Client: The target is 2,4-dihydroxyhept-2-ene-1,7-dioic acid aldolase from Alphaproteobacteria: MTRSATTTIHSTKAGSYLQQLCKHFGHKVEADFTPNSGWIKFGFGRADLSAEPDCLKMTATSDDPQALATLKQVLASHLERFAFREDLRIDWKE

The starting antibody Fv, numbered sequentially along its heavy (HC) and light (LC) chains, is: VH: QVKLVQSGAEVKKPGASVKVSCKASGYTFTKANNAWVRQAPGQGLEWIGEITLRNKSTNYAQKFQGRATMTADTSTSTVYMELSSLRSEDTAVYYCARYSESKWGGAVWGQGTTVTVSS VL: DIQMTQSPSSLSASVGDRVTITCQASQDLLFEQNWYQQKPGKAPKLLIYYARFLASGVPSRFSGSGSGTDYTFTISSLQPEDIATYYCQQDDGPIDTFGGGTKVEIK

Backbone model:
């Protein structure tokens, strides 16, 4: 049973964060991106990202509820690290 | 699945260089990162560096900056690690490792290459 | 480079015992932490990735936990084939680091 969660983050640096996330994880797992879209295939789930000039959307997908919870933590914590100059609000909706 | 086969054992004198090869089989060679890890006799694992095959950028542990050089030949699916100015403490087994492209998130390891540095 | 402090450096336990190994990082790893098993003369083998997920084919007696700077590896019931050296590893960013290793022996 596939489960997903989505968050929409407001930032004018959305495209930069998308690239930083995809590049970071691409060292270990399969990932790719364009300036305004990207994806990351983890061993325990998948992330899909899209960026507009003032908005980053992230969708986390997994077949396991606990893996989905971990994926949300991994994505949110890395985004917060890259966004050290902003106080982003990251709220997930399932 | 990816398999990594390394070149054979080497005996070197202090001050020389050694170049170890690691041949990969696998469809998406250019998308993978390759790392090198060594282990001296009776000691732990020590990460040397990596080469990012997508753009061929390299990263080295601070200890190996200036002595280690990693290169890749995509036409033969082979990565190389060269270590210069060898000393006796460089005697070790040298492993190549490649991050898995499967959903497992792990690394595939070569069989190891023994490098002995002695006078 | 991120430093990884692993303890203990060695331990001796009986078959069936619970074994715990800890690893402390010099900075928050955000779950980008792995555990490897190495038997003599062999390349290391991945057991746990992203701090908590079992690699394929790894027995369920192995587990990982932790977050931030503190990570724990557990063997719930030690078996004879688990004699090995275990390494924590961080792969947060472009530079990896291994812990010093823990040699596990049977009494």
């Amino acid at each position: 049973m596939t489960r997903s969660a989505t968050t929409t983050i407001h930032s004018t640096k959305a495209g930069s964060y998308l690239q930083q996330l995809c590049k970071h994880f691409g060292h270990k797992v399969e990932a790719d991106f364009t300036p305004n879209s990207g994806w990351i295939k983890f061993g325990f789930g998948r992330a899909d990202l899209s960026a507009e000039p003032d908005c980053l959307k992230m969708t986390a997908t997994s077949d396991d509820p606990q893996a989905l919870a971990t994926l949300k933590q991994v994505l949110a914590s890395h985004l917060e690290r890259f966004a050290f100059r902003e106080d982003l609000r990251i709220d997930w909706k399932e | 699945q990816v398999k990594l086969v390394q070149s054979g054992a080497e005996v070197k004198k202090p001050g020389a260089s050694v170049k170890v090869s690691c041949k990969a089989s696998g469809y998406t060679f250019t998308k993978a990162n390759n790392a090198w890890v060594r282990q001296a006799p009776g000691q732990g694992l020590e990460w040397i560096g990596e080469i990012t095959l997508r753009n061929k950028s390299t990263n080295y542990a601070q200890k190996f900056q200036g002595r280690a050089t990693m290169t890749a030949d995509t036409s033969t699916s082979t990565v190389y690690m060269e270590l210069s100015s060898l000393r006796s403490e460089d005697t070790a087994v040298y492993y190549c490792a490649r991050y898995s492209e499967s959903k497992w998130g792990g690394a595939v390891w070569g069989q190891g290459t023994t490098v002995t540095v002695s006078s | 480079d991120i430093q990884m402090t692993q303890s203990p450096s060695s331990l001796s336990a009986s078959v069936g015992d619970r074994v715990t190994i800890t690893c402390q990082a010099s900075q928050d790893l955000l779950f980008e932490q792995n555990w490897y098993q190495q038997k003599p003369g062999k390349a290391p083998k991945l057991l746990i990735y992203y701090a908590r997920f079992l690699a394929s084919g790894v027995p369920s007696r192995f587990s990982g936990s932790g977050s931030g700077t503190d990570y724990t590896f557990t063997i719930s019931s030690l078996q004879p084939e688990d004699i090995a050296t275990y390494y924590c590893q961080q792969d947060d960013g472009p530079i990896d680091t291994f812990g010093g290793g823990t040699k596990v022996e049977i009494k």

Consultant: All structures and outcomes here are model predictions, untested by experiment.

Client: Does HC N55L reduce binding to the target?

Consultant: No, it increases predicted binding. The asparagine in CDR-H2 has no lasting contact, whereas leucine rests against target K23, G26 and H27, probably burying nonpolar surface there. Elsewhere, HC E101 meets target E30, LC P94 meets target H27, and LC Y49 hydrogen-bonds to the target's G43 backbone. This candidate becomes the parent sequence.

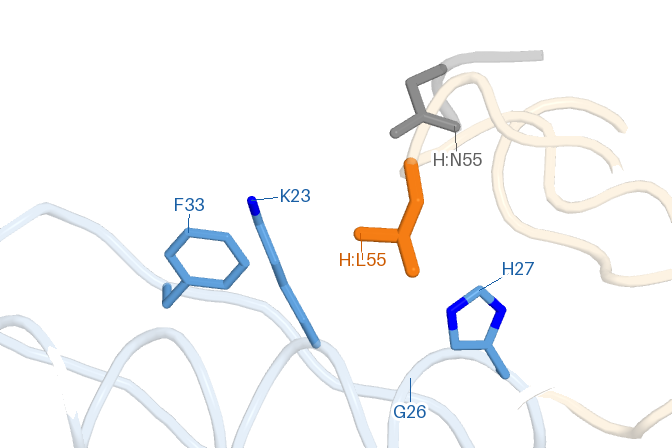
HC N55L near target K23, G26, H27 and F33, with the old binder overlaid on the new pose, the old side chain gray, the new one orange and target residues blue. The close-ups each come from a single predicted structure, whose polar contacts are dashed; the text follows the consensus of the predictions, so the two can differ.

Client: Characterise the binding outcome of HC S57N, HC Y99F and LC R52K together.

Consultant: Greatly impaired binding is predicted, so the parent sequence stays. HC 57 only grazes target H27 either way, and lysine at LC 52 keeps arginine's hydrogen bond to target T70. HC 99 loosens against target K28, and LC P94 loses target H27. These modest shifts hardly explain so large a drop, and no single replacement can be blamed.

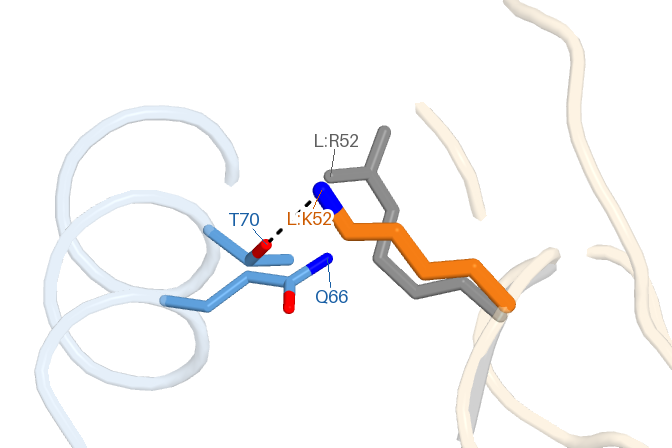
LC R52K beside target Q66 and T70.

Client: Categorise HC Y99V: affinity-enhancing, affinity-reducing, or affinity-neutral.

Consultant: Affinity-neutral in the model. The CDR-H3 tyrosine lies against target K28, which the shorter valine scarcely reaches. That suggests the ring's contact contributes little overall. The replacement is not carried forward.

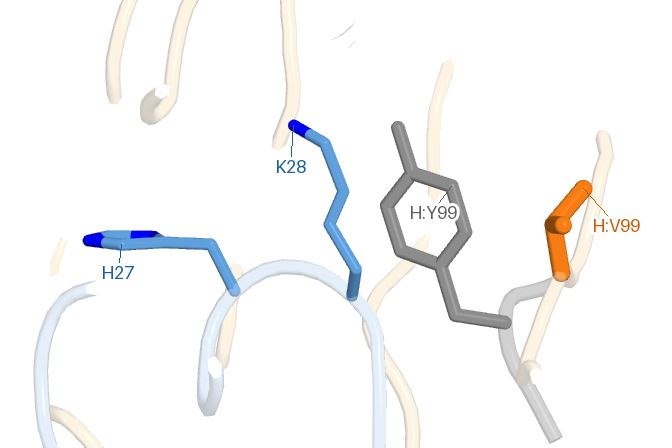
HC Y99V with target H27 and K28.

Client: In what direction, if any, would HC T52I, HC W104F and LC L30T move binding?

Consultant: Sharply downward, by prediction. HC I52 sits closer against target H27 than threonine does, and HC F104 brushes target G43 where tryptophan has no stable partner. LC T30 keeps leucine's contacts with target S77 and H78 but trades packing against R81 for a hydrogen bond. LC P94 loses target H27. The contacts single out no cause, and the parent sequence stands.

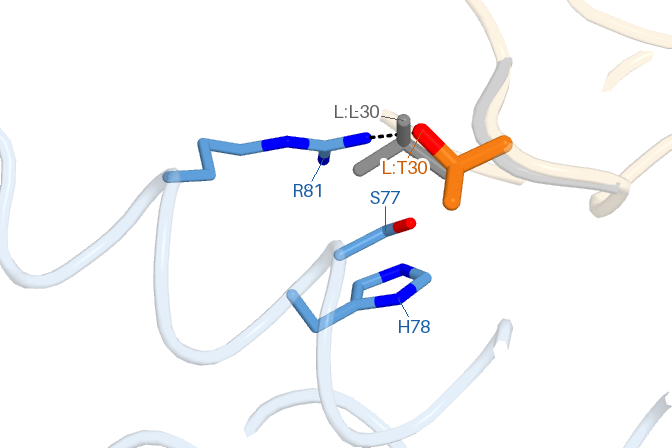
LC L30T beside target S77, H78 and R81.

Client: If you tried HC E101G, what outcome for binding would you anticipate?

Consultant: Essentially no predicted change. This CDR-H3 glutamate leans on target E30, while glycine merely skims target V29 and K41, and HC R54 gains contact with target A31. Contact between acidic side chains plausibly offers little to lose. The parent sequence keeps its glutamate.

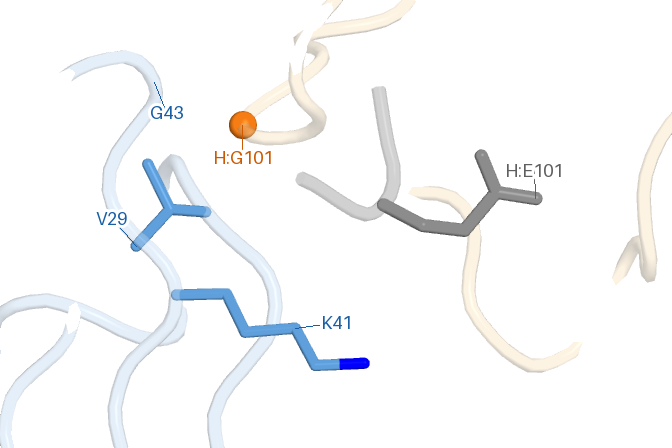
HC E101G near target V29, K41 and G43, with the old binder overlaid on the new pose.

Client: Does HC L55T reduce binding?

Consultant: Yes, it reduces modelled binding. Threonine gives up leucine's contacts with target K23, G26 and H27. The contacts that accompany leucine at HC E101, LC Y49 and LC P94 also disappear, although HC W104 now meets target V29. Like asparagine, threonine seems too small or polar for this patch, so leucine stays.

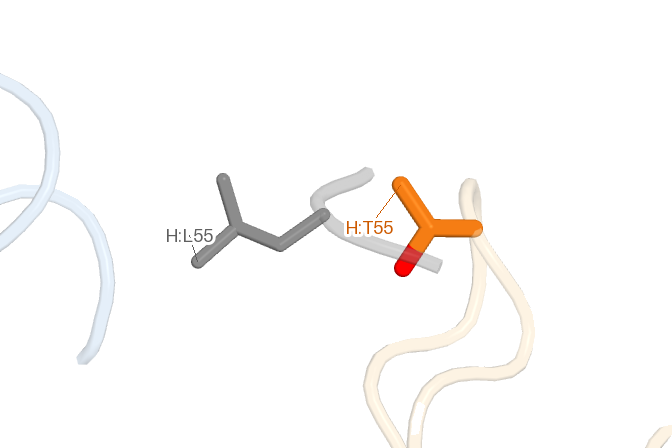
HC L55T, with the old binder overlaid on the new pose and no target residue near enough to draw.

Client: Characterise the binding outcome of LC L30A, LC D91G and LC D92Y.

Consultant: Impaired binding, as computed. LC A30 retains target H78 but loses S77 and R81, and LC G91 has little of aspartate's contact with target K28. LC Y92 exchanges a salt bridge to target R81 for a hydrogen bond, and settles against H24, H78 and R81. CDR-H3 also gains contacts. Trimming LC 30 and 91 or losing the salt bridge may outweigh the gains, but these effects cannot be separated. The candidate is set aside.

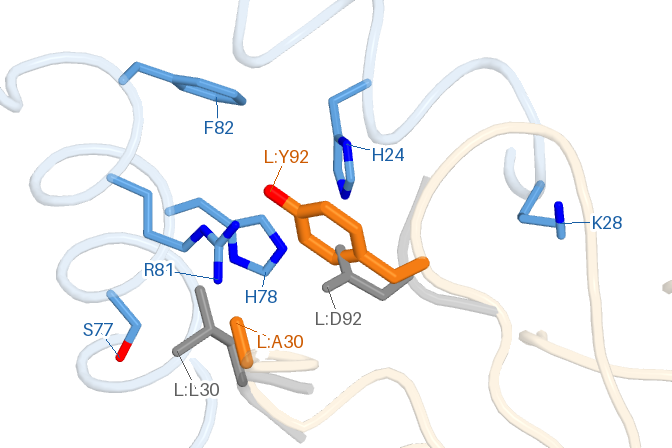
LC D92Y and LC L30A among target H24, K28, S77, H78, R81 and F82.

Client: Is HC S102T affinity-enhancing, affinity-reducing, or affinity-neutral?

Consultant: Affinity-neutral is the prediction. Serine in CDR-H3 lightly brushes target F42 and G43. Threonine, with its extra methyl, rests against target K41, while HC E101 loses target E30. This looks like an exchange of minor contacts, and the parent sequence is unchanged.

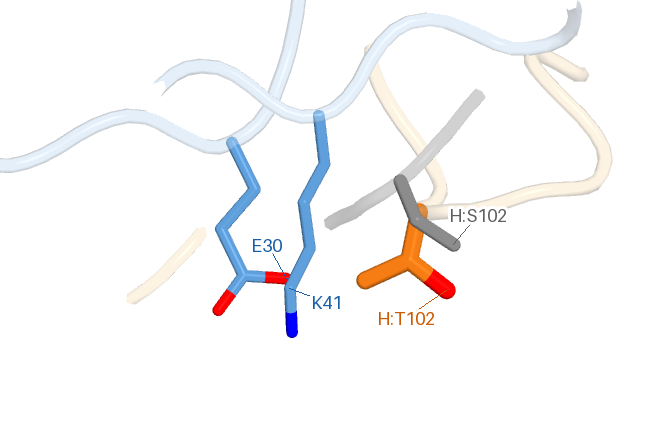
HC S102T with target E30 and K41.

Client: In what direction, if any, would LC F53Y move binding?

Consultant: Steeply downward in the model. The CDR-L2 phenylalanine nestles against target F44, A67 and T70. Tyrosine hydrogen-bonds to T70 but loses F44 and A67. LC F31 also parts from target V74, and LC Y49 from target G43. The added hydroxyl probably fits this largely nonpolar patch poorly and disturbs its neighbours, so tyrosine is not kept.

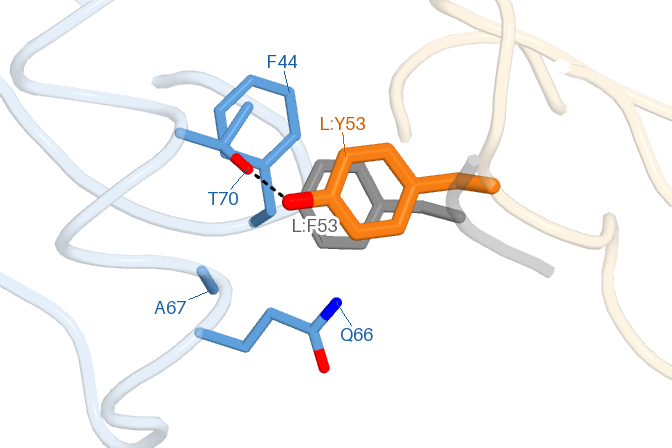
LC F53Y beside target F44, Q66, A67 and T70.

Client: If you tried LC F53L, what would you anticipate?

Consultant: An improvement in predicted binding. Leucine keeps target F44 and T70 and touches Q66 instead of A67. LC Y49 shifts from target G43 to F44, and LC R52 gains a hydrogen bond to target Q73, though HC E101 loses target E30. A smaller side chain that remains hydrophobic may let this region seat better. This candidate is the new parent sequence.

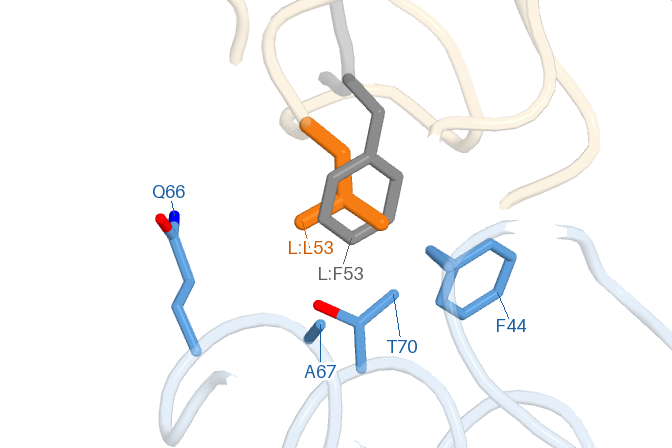
LC F53L beside target F44, Q66, A67 and T70.

Client: Does HC N33P reduce binding?

Consultant: Yes, it is expected to. The CDR-H1 asparagine contacts target H27 and hydrogen-bonds to its backbone. Proline touches target H27 and K28 but has no polar side chain to make that bond. HC R54 also loses its bond to the target's G26 backbone, while gaining a salt bridge to D32. The backbone bonds seem worth more than what replaces them, and asparagine stays.

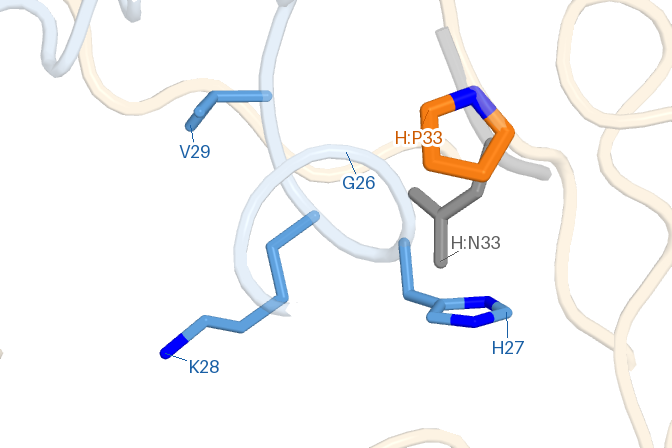
HC N33P with target G26, H27, K28 and V29.

Client: Characterise the binding outcome of HC G105A.

Consultant: Essentially unchanged binding is predicted. Glycine in CDR-H3 only skirts target G43 and F44, and alanine finds no consistent partner, so the position appears peripheral. HC E50 loses its hydrogen bond to target H27 at no evident cost. The parent sequence remains as it is.

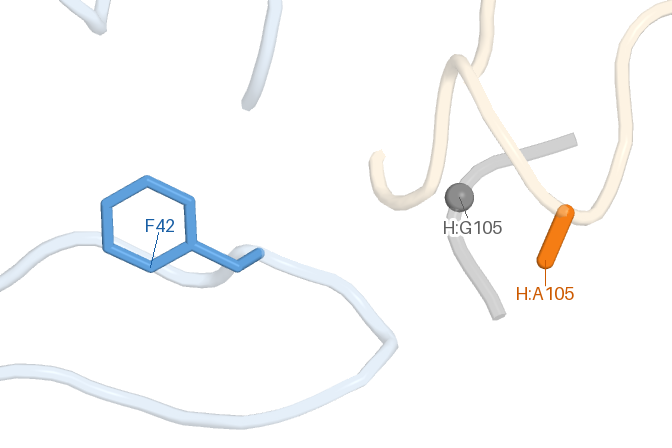
HC G105A near target F42.

Client: How would you categorise HC T52W for affinity?

Consultant: Affinity-reducing, by prediction. Threonine in CDR-H2 hardly reaches target G26 and H27, whereas tryptophan presses against both and hydrogen-bonds to the G26 backbone. However, HC R54 loses its own bond to that backbone, and HC L55 loses target H27. The bulky ring may displace useful neighbours, even though HC R54 gains a salt bridge to target D32. Threonine is retained.

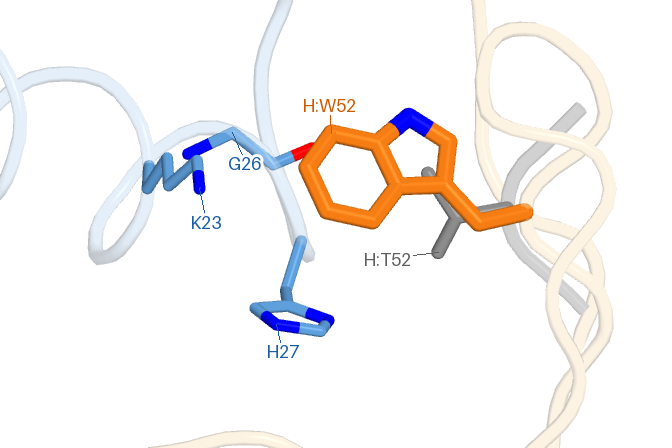
HC T52W beside target K23, G26 and H27.

Client: In what direction, if any, would LC L30D move binding?

Consultant: No direction; computed binding stays about level. Leucine in CDR-L1 lies across target S77, H78 and R81. Aspartate still contacts S77 and H78, hydrogen-bonds to S77 and forms a salt bridge with R81, while HC E50 loses its bond to target H27. Polar interactions apparently compensate for the lost hydrophobic contact. The parent sequence keeps leucine.

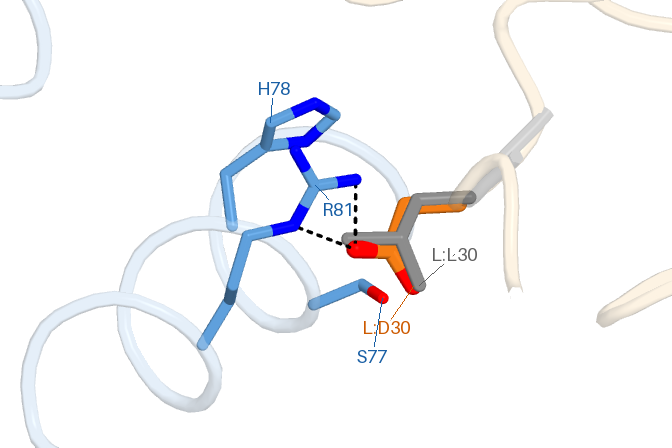
LC L30D with target S77, H78 and R81.

Client: If you tried LC L53D, what outcome would you anticipate?

Consultant: A large decline in predicted binding. Aspartate hydrogen-bonds to target Q66 and T70 but gives up leucine's snug fit against them and F44. LC F31 loses target V74, and LC R52 loses its bond to target T70. Placing a charge beside target F44 is probably costly and, as with tyrosine, new hydrogen bonds do not appear to compensate. Leucine stays.

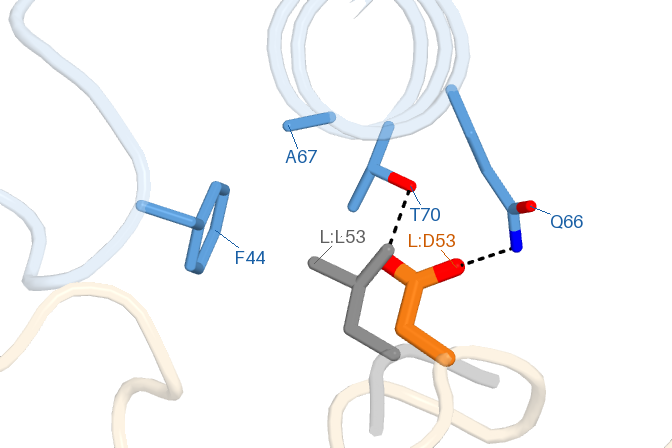
LC L53D beside target F44, Q66, A67 and T70.

Client: Does combining HC Y99V, LC D91S and LC D92F reduce binding?

Consultant: No, it increases predicted binding. HC V99 and LC S91 both ease away from target K28. LC F92 gives up aspartate's salt bridge to target R81 and lays its ring against H24. HC E50 loses its bond to target H27, and HC L55 its contact there. Since HC Y99V alone is neutral in an earlier parent sequence, the CDR-L3 pair may supply the gain, perhaps through aromatic packing, but neither replacement is isolated. All three are carried forward.

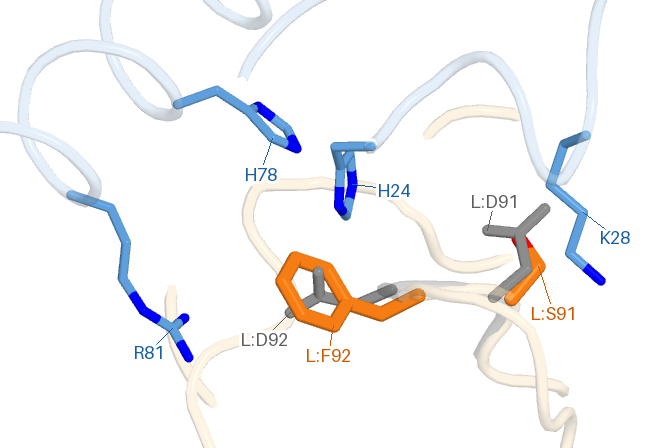
LC D92F and LC D91S among target H24, K28, H78 and R81.

Client: Which design is best overall?

Consultant: That candidate, carrying HC N55L, HC Y99V, LC F53L, LC D91S and LC D92F. It is predicted to bind far better than the start, with a confidently modelled interface: VH: QVKLVQSGAEVKKPGASVKVSCKASGYTFTKANNAWVRQAPGQGLEWIGEITLRLKSTNYAQKFQGRATMTADTSTSTVYMELSSLRSEDTAVYYCARVSESKWGGAVWGQGTTVTVSS VL: DIQMTQSPSSLSASVGDRVTITCQASQDLLFEQNWYQQKPGKAPKLLIYYARLLASGVPSRFSGSGSGTDYTFTISSLQPEDIATYYCQQSFGPIDTFGGGTKVEIK

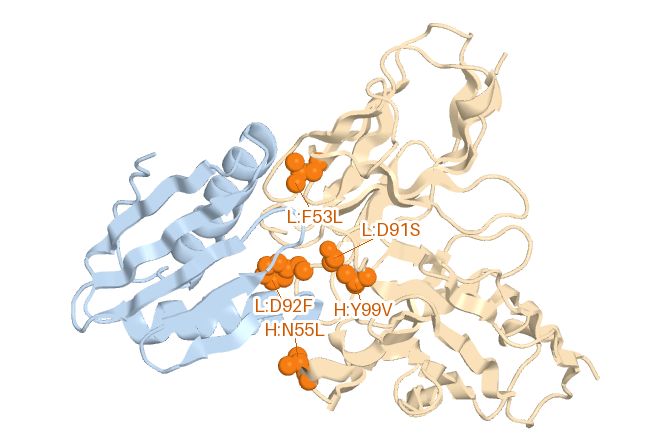
The whole final complex, with the target pale blue, the binder pale orange and side chains that differ from the start as orange spheres.

Client: What does this target want from a binder?

Consultant: The predictions favour hydrophobic and aromatic contact around target F42, F44, T70 and V74, supplied by LC F31, Y49, Y50 and L53. At LC 53, leucine does better than phenylalanine. Leucine also beats asparagine and threonine at HC 55, although its contacts are not prominent in the final complex. LC 30 accepts leucine or aspartate against target S77, H78 and R81, and LC F92 suits target H24, at least alongside LC S91 and HC V99.

Polar side chains are favoured where they have specific partners. HC N33 and R54 bond to the target backbone at H27 and at G26 and V29, respectively. HC E50 and LC D96 pair with target K28, LC E32 bonds to target H24 and H78, and LC R52 to target T70 and Q73. Of these positions, only HC 33 is varied alone.

The predictions argue against tyrosine or aspartate at LC 53, proline at HC 33 and tryptophan at HC 52. Each makes new interactions while sacrificing existing ones, so the models favour preserving the nonpolar fit at target F44 and the hydrogen bonds to the target's backbone.